# Reading a minibinder interface on a mycobacterial methyltransferase

The surface this binder covers combines methionine-rich hydrophobic patches with a polar stretch where a loop runs into a helix. It belongs to a putative S-adenosyl-L-methionine-dependent methyltransferase from Mycobacteriaceae. All structures and binding effects here are computed estimates, and confirming them would take experiments.

Target sequence: MSSWTLGPENGTLTLHTGVTGAAARMGHRLTIVMDAWTISVDGPDDQPSAVSLVVEVDSLRVESGEGGLTPLTGPEKTIVRSNALKTFNAKRFPTIEFHAEQIGKTAAGYLMRGALTIHGATQTVDIELSVTADGALSLSTDVSQRAYGIKPFSMAMGSLKVADAVTVSFEGRRPGA

Starting binder, 77 residues: DNEEDKVKDLEITVEKDANGKEIYVVRFKFRGKSYEARVDEKGTVYASKETAEVVRRFRKGYLGVLFSSLSRNIRVQ

The predicted pose of the binder on its target:
């Protein structure tokens, strides 16, 4: 039985949000980094049997915003973080979780079919992980807010909206590898 | 206190000036009165003194981010 973990010192977990609507140029496309999370992997190195992820929602940090008519400032990042935590209902649902026990090898790495829980809702998702020959891990996938009971933020009669799809990216490396 | 909760009927429309550059026309009601600000592509805001004073009250929420940026670059007409 082999078991190992990853945390933020071994990789970076990032969310990217988009903006839509007639006035979308006024809005910022955000890069958000999750500062506290743990990935656990069970099973032989060449045949993982289970993968789990727990993300602390309160650890979200607004790193940057592209676009907008003016640059996103530090005080504005604090407001955006506060609003994001309310959107996730972080007090009631403090973690985002993923668990997969259906893991198949692919040419680029692994395909993981598992349960993703956000905002008290659970969906079965397929997540493709890329693994390079030297052991670098990466993935990028889109997650629908509406699929988890989250209405994307919208203002001004829909002229300025956060896009429903949030791109989730991970890049990292197994410790000691 | 969150004054943004009292904003009603927020609307943003996009127009073009004589040079083809986009102008964002922001309209809203606050405490029963209607206000308008015009924002150019550089983020400069053109508004009456009265509108500027109202916009500067907004400090929190997503409206706080929008209106905080507007209040930094406002020019009174």
């Amino acid at each position: 039985m082999s078991s190992w973990t990853l945390g933020p010192e071994n990789g970076t977990l990032t969310l990217h949000t988009g903006v839509t609507g007639a006035a979308a140029r006024m809005g910022h496309r955000l890069t958000i980094v999750m500062d506290a999370w743990t990935i656990s992997v069970d099973g032989p190195d060449d045949q993982p049997s289970a993968v789990s992820l727990v993300v602390e929602v309160d650890s979200l940090r607004v790193e940057s915003g592209e676009g907008g008519l003016t640059p996103l400032t530090g005080p504005e990042k604090t407001i955006v973080r506060s609003n994001a935590l309310k959107t996730f209902n972080a007090k009631r649902f403090p973690t985002i979780e993923f668990h997969a026990e259906q893991i198949g090898k692919t040419a680029a790495g692994y395909l993981m079919r598992g349960a993703l829980t956000i905002h008290g809702a659970t969906q079965t998702v397929d997540i493709e992980l890329s693994v390079t020959a030297d052991g670098a891990l990466s993935l990028s996938t889109d997650v629908s807010q509406r699929a988890y009971g989250i209405k994307p933020f919208s203002m001004a009669m829909g002229s300025l909206k956060v896009a429903d799809a949030v791109t989730v990216s991970f890049e990292g490396r197994r410790p000691g590898a | 206190d969150n004054e943004e909760d009292k904003v009603k009927d927020l609307e943003i429309t996009v127009e073009k000036d004589a040079n083809g550059k986009e102008i964002y026309v922001v309209r809203f009601k606050f405490r029963g009165k209607s206000y308008e600000a015009r924002v150019d592509e550089k983020g400069t805001v053109y508004a009456s003194k009265e509108t500027a004073e109202v916009v500067r009250r907004f400090r929190k929420g997503y409206l706080g981010v929008l209106f905080s940026s507007l209040s930094r670059n406002i020019r009174v007409q």

At the start, binder L10, I12, Y24 and L66 share a patch formed by target A23, M26, L69, M155 and A156. Binder Y62 rests against target N83 and F153, while binder E22 and R72 form salt bridges with target R25 and E76, respectively.

Substitutions always refer to the binder. Each variant is built on and compared with the parent sequence, meaning the best design so far.

## The loops and sheet facing target M26, F153 and M155

L10A, D40L and L63R together make the design far less likely to bind, by the model. In the parent sequence, loop residue L10 lies against target M155 and A156, while the other two positions only graze the target. Alanine may be too short to cover that patch, but the variant has no reliable pose to check this against.

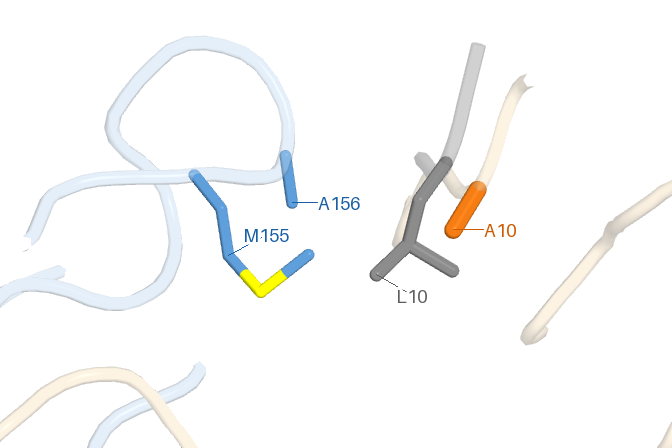
L10A is shown beside target M155 and A156, with the old side chain gray, the new one orange and target residues blue. These views use one predicted model apiece and draw its polar contacts as dashes; the description keeps to bonds found in a majority of the models.

With Y62V alone, the model finds binding more likely. The loop tyrosine presses against target N83 and F153, whereas valine only brushes them and M155. Binder R72 also gains contact with target T73. A smaller side chain may let the neighboring helix settle better. This variant becomes the parent sequence.

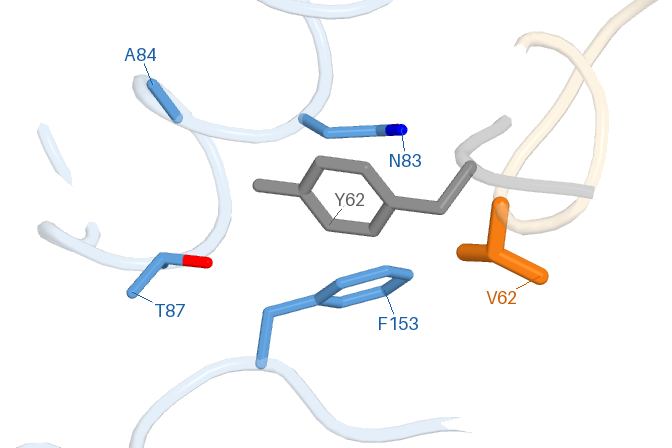
Y62V is shown with target N83, A84, T87 and F153.

Combining Y24F, E41I and V62K raises the modelled likelihood of binding. On the second strand, F24 keeps the tyrosine's contacts with target A23, M26 and L69 and adds R25, so this largely nonpolar site may have little use for a hydroxyl. Binder K62 lies against target F153, plausibly through its long hydrocarbon stem, while loop residue I41 only skims target L69. All three substitutions carry forward, though their separate effects are unknown.

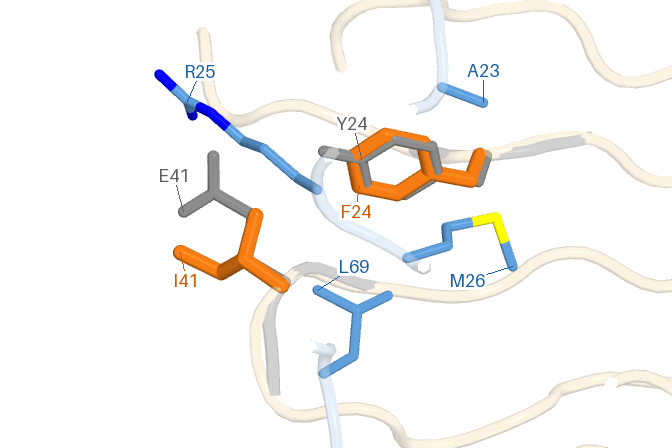
Y24F and E41I appear with target A23, R25, M26 and L69.

## The binder's second helix and its surroundings

A variant carrying G61A, L66M and S69A is much less likely to bind, by the model. In the helix, M66 adds target M26 to the existing M155 contact, but A69 lacks the hydroxyl that hydrogen-bonds to target T70. In the preceding loop, position 61 loses its backbone hydrogen bond to target N83, and binder K62 leaves target F153. These losses may outweigh the added packing.

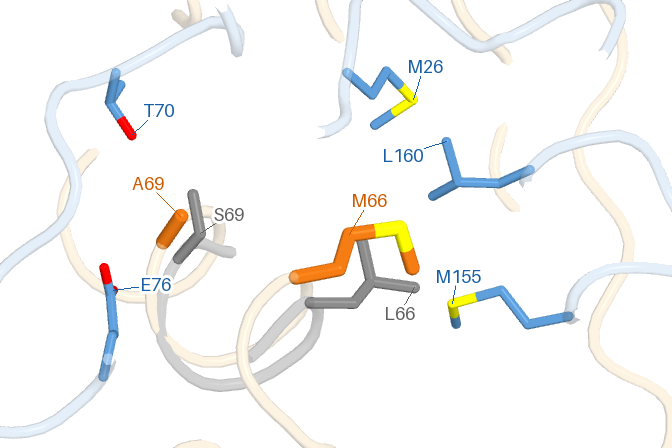
L66M and S69A are drawn with target M26, T70, E76, M155 and L160.

For I12F, L63K and S69R, the predicted chance of binding falls sharply. The parent sequence fits strand residue I12 among target A23, M26 and A156, rests L63 on target M155, and bonds S69 to target T70. Added bulk or charge could disturb any of these, but the model cannot place the variant with confidence.

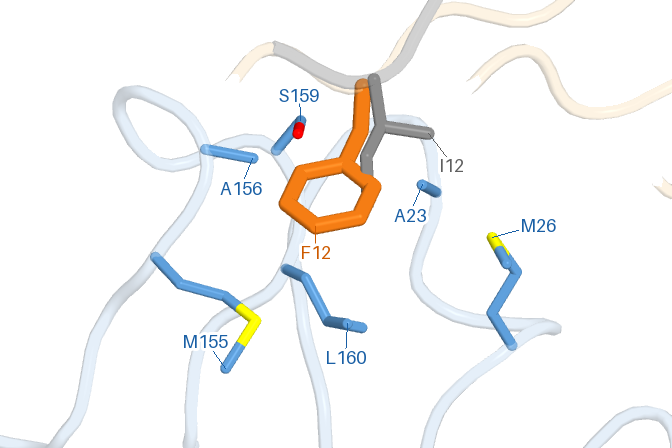
I12F, with the variant laid onto the parent sequence's pose, is shown near target A23, M26, M155 and A156.

F30H, V65P and R72K leave the binder less likely to bind in the model. Helix residue K72 keeps arginine's salt bridge to target E76 and its contacts with P71 and T73, but loses the hydrogen bond to T70. Binder P65 touches target V80 as well as I79, although proline may distort the local backbone, and binder G61 loses its bond to target N83. Position 30 makes no lasting contact in either form.

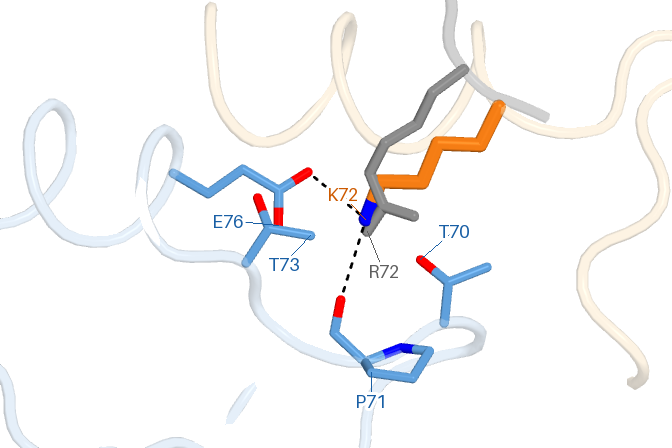
R72K is shown with target T70, P71, T73 and E76.

## The rim and the binder's strands

K60E leaves the design about as likely to bind as before, by the model. The loop lysine only grazes target I79, and glutamate finds no steady partner, which may explain why reversing the charge matters so little. The parent sequence keeps K60.

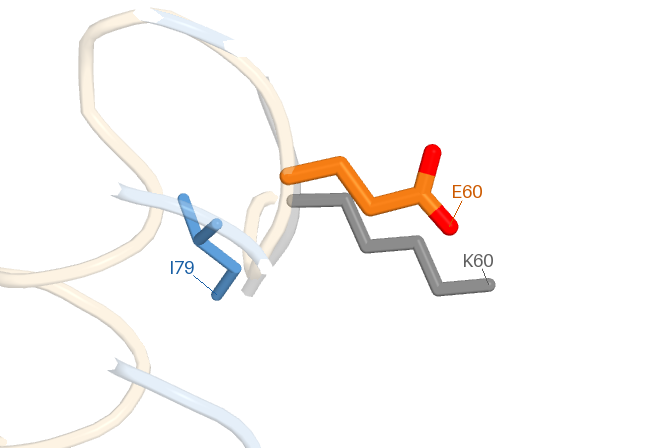
K60E appears beside target I79.

After V14A, the predicted likelihood of binding is essentially unchanged. Both side chains on the first strand merely brush target A22, suggesting a peripheral role. Binder V39 loses its packing against target L69 at no evident cost. The substitution is not carried forward.

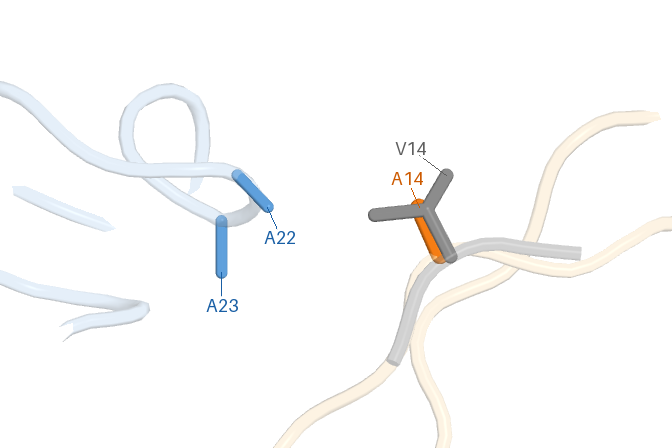
V14A is drawn with target A22 and A23.

The model rates L10Y, E11H and R59H together as far less likely to bind. Binder Y10 retains target M155 and A156, H11 on the first strand sits more firmly against target M157, and loop position 59 still skims target I79. Elsewhere, binder L63 loses target M155 while binder V65 gains target E76. These modest shifts do not explain so large a drop.

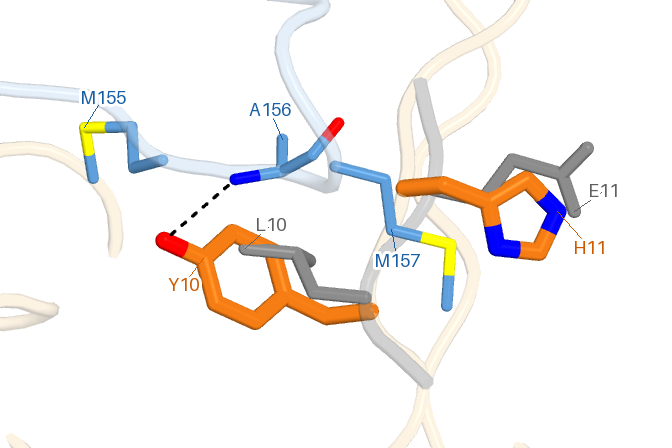
L10Y and E11H are shown against target M155, A156 and M157.

With L10I, I12V and F24W, binding becomes much less likely, according to the model. The original side chains jointly cover target A23, R25, M26, L69, M155 and A156, and no dependable pose emerges for their replacements. Since all three remain hydrophobic, the result suggests that shape matters here too.

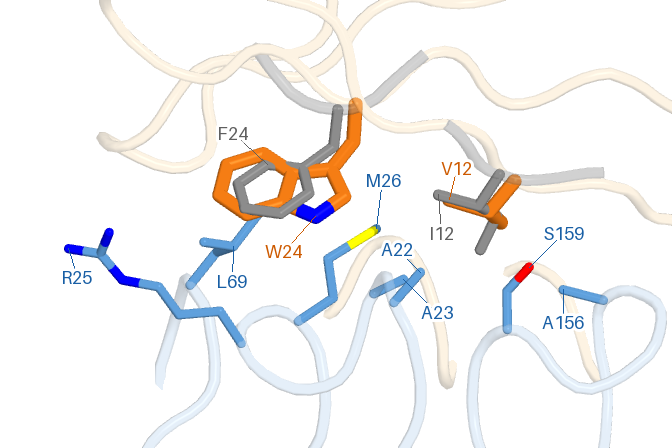
I12V and F24W are shown with target residues including A23, R25, M26, L69 and A156.

V39M, R59W and N73Y greatly reduce the computed chance of binding. On the third strand, V39 touches target M26 and L69, but methionine keeps only L69. Binder W59 stays marginal. Helix residue Y73 settles against target T70 while binder R72 loses its hydrogen bond there, perhaps because the ring intrudes. The binder's loop contacts with target N83 and F153 also disappear, so no single cause stands out.

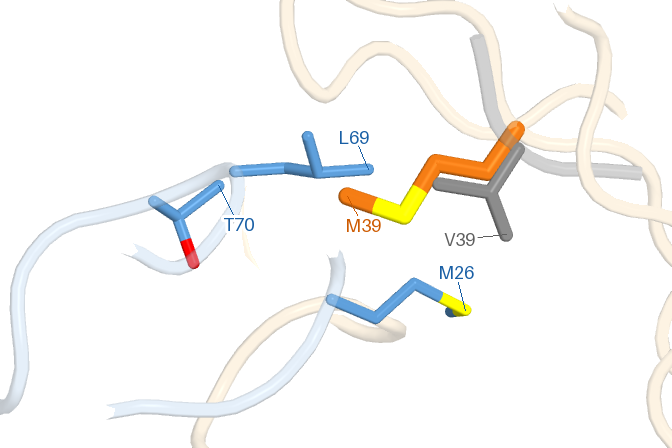
V39M appears with target M26, L69 and T70.

## The polar site at target E76 and the patch at target M26

R72Y on its own is far less likely to bind, by the model. Arginine hydrogen-bonds to target T70 and the P71 backbone, lies along T73 and pairs with E76. Tyrosine holds none of these contacts, presumably because a rigid, neutral ring cannot replace a flexible, positively charged hydrogen-bond donor. Binder S69 gains a hydrogen bond to target E76, but that does not make up the loss.

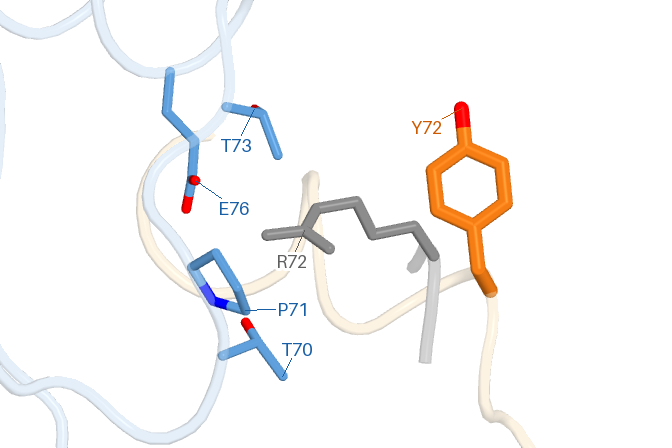
R72Y is drawn with target T70, P71, T73 and E76.

Introducing E22A, F24W and D40I makes predicted binding much less likely. Alanine on the second strand cannot keep the salt bridge to target R25, and binder I40 has no stable contact. The binder adopts a different pose, with W24 against target Q102, I103, G104, L111 and R113. This probably reflects a poor fit at the original site more than a useful new one.

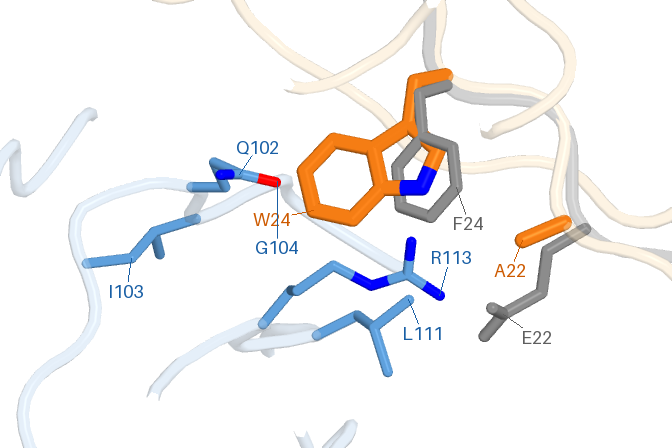
F24W and E22A, with the old binder laid onto the new pose, are shown near target Q102, I103, G104, L111 and R113.

By itself, I12F sharply lowers the modelled likelihood of binding. The ring keeps target A23 and A156 and reaches M155, S159 and L160, but gives up M26. Meanwhile binder F24 loses target A23 and L69, and binder V39 loses target M26. The larger residue seems to gain its contacts by prying its neighbors away, so a substitution has to be judged across the whole interface.

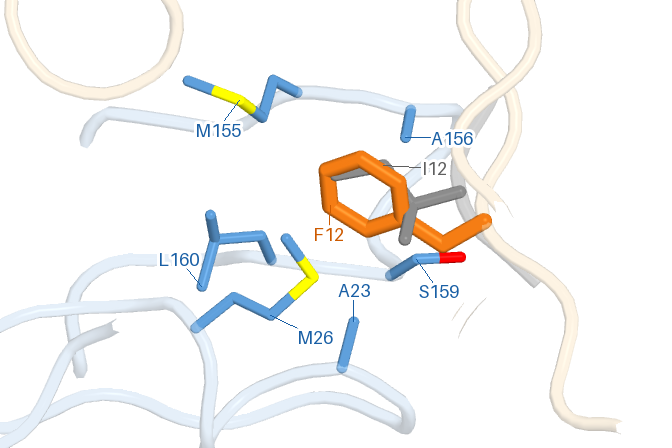
I12F is shown among target A23, M26, M155, A156, S159 and L160.

R72L yields a design that the model considers far less likely to bind. Leucine, like tyrosine, loses all of arginine's contacts, and in both variants binder L63 and L66 come away from target M155. With aromatic and aliphatic replacements faring alike, this site appears to need charge and hydrogen bonding.

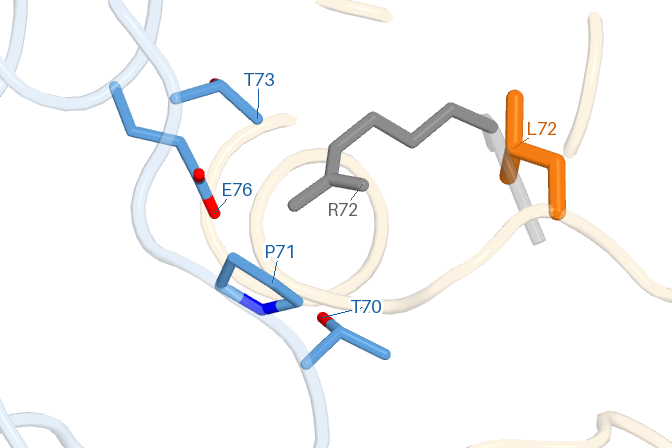
R72L appears with target T70, P71, T73 and E76.

## The loops facing target R25 and N83

The variant with I41E, V45A and L63N is more likely to bind, by the model. Where isoleucine only skims target L69, the restored E41 lies against target R25 and forms a salt bridge. Binder N63 eases off target M155, while binder K62 gains hydrogen bonds to target N83 and the S154 backbone. A45, on the fourth strand, makes no steady contact.

These polar gains may outweigh some lost packing and binder G61's lost bond to target N83. Glutamate 41 lacks this salt bridge in the starting design, however, so its value probably depends on context. All three substitutions enter the parent sequence.

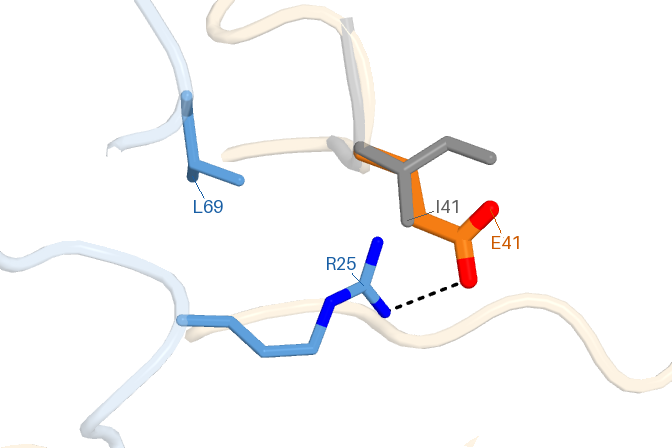
I41E is shown with target R25 and L69.

K62W, N63M and G64F make binding far less likely in the model. Binder W62 lies against target V80, N83 and F153, binder M63 against target M155, and helix residue F64 against target E76 and I79. Yet position 62 loses its hydrogen bonds, and binder S69 loses its backbone bond to target E76. Hydrophobic bulk appears to be a poor exchange for those interactions.

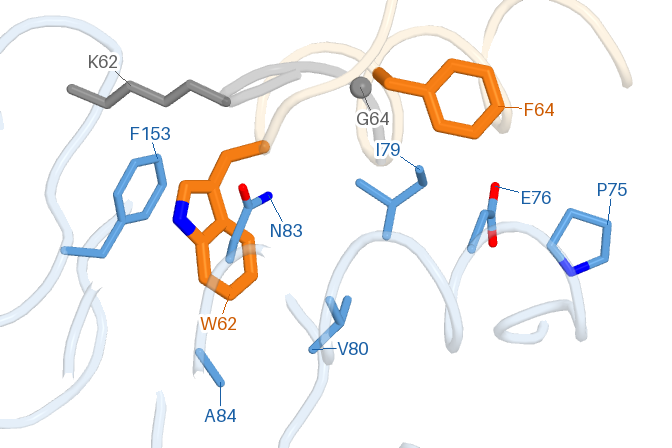
K62W and G64F are drawn with target residues including E76, I79, V80, N83 and F153.

## The whole interface

The best design overall is the parent sequence produced by I41E, V45A and L63N. It differs from the start by Y24F, V45A, Y62K and L63N, with position 41 back at glutamate. By the model, it is far more likely to bind than the starting design, and its interface is confidently predicted.

Final sequence: DNEEDKVKDLEITVEKDANGKEIFVVRFKFRGKSYEARVDEKGTAYASKETAEVVRRFRKGKNGVLFSSLSRNIRVQ

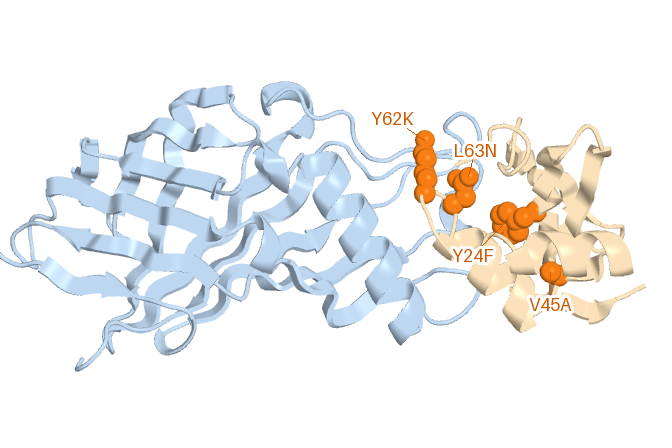
The final complex is shown with the target pale blue, the binder pale orange and side chains that differ from the start as orange spheres.

The predictions most clearly favor arginine at binder position 72, engaging target T70, P71, T73 and E76, and isoleucine over an aromatic ring at position 12, against target A23, M26 and A156. Single substitutions support both.

With less certainty, they favor keeping binder L10, F24, V39, V65 and L66 as a fitted hydrophobic layer. Around it, they favor serine at 69 for target T70, glutamates at 22 and 41 for target R25, and a slender lysine at 62 that can both lie against target F153 and form hydrogen bonds. Binder positions 14 and 60 tolerate the changes tried.

The predictions argue against hydrophobic replacements at 72, tryptophan at 24, and large rings at 12 or 62, even where those rings touch more of the target.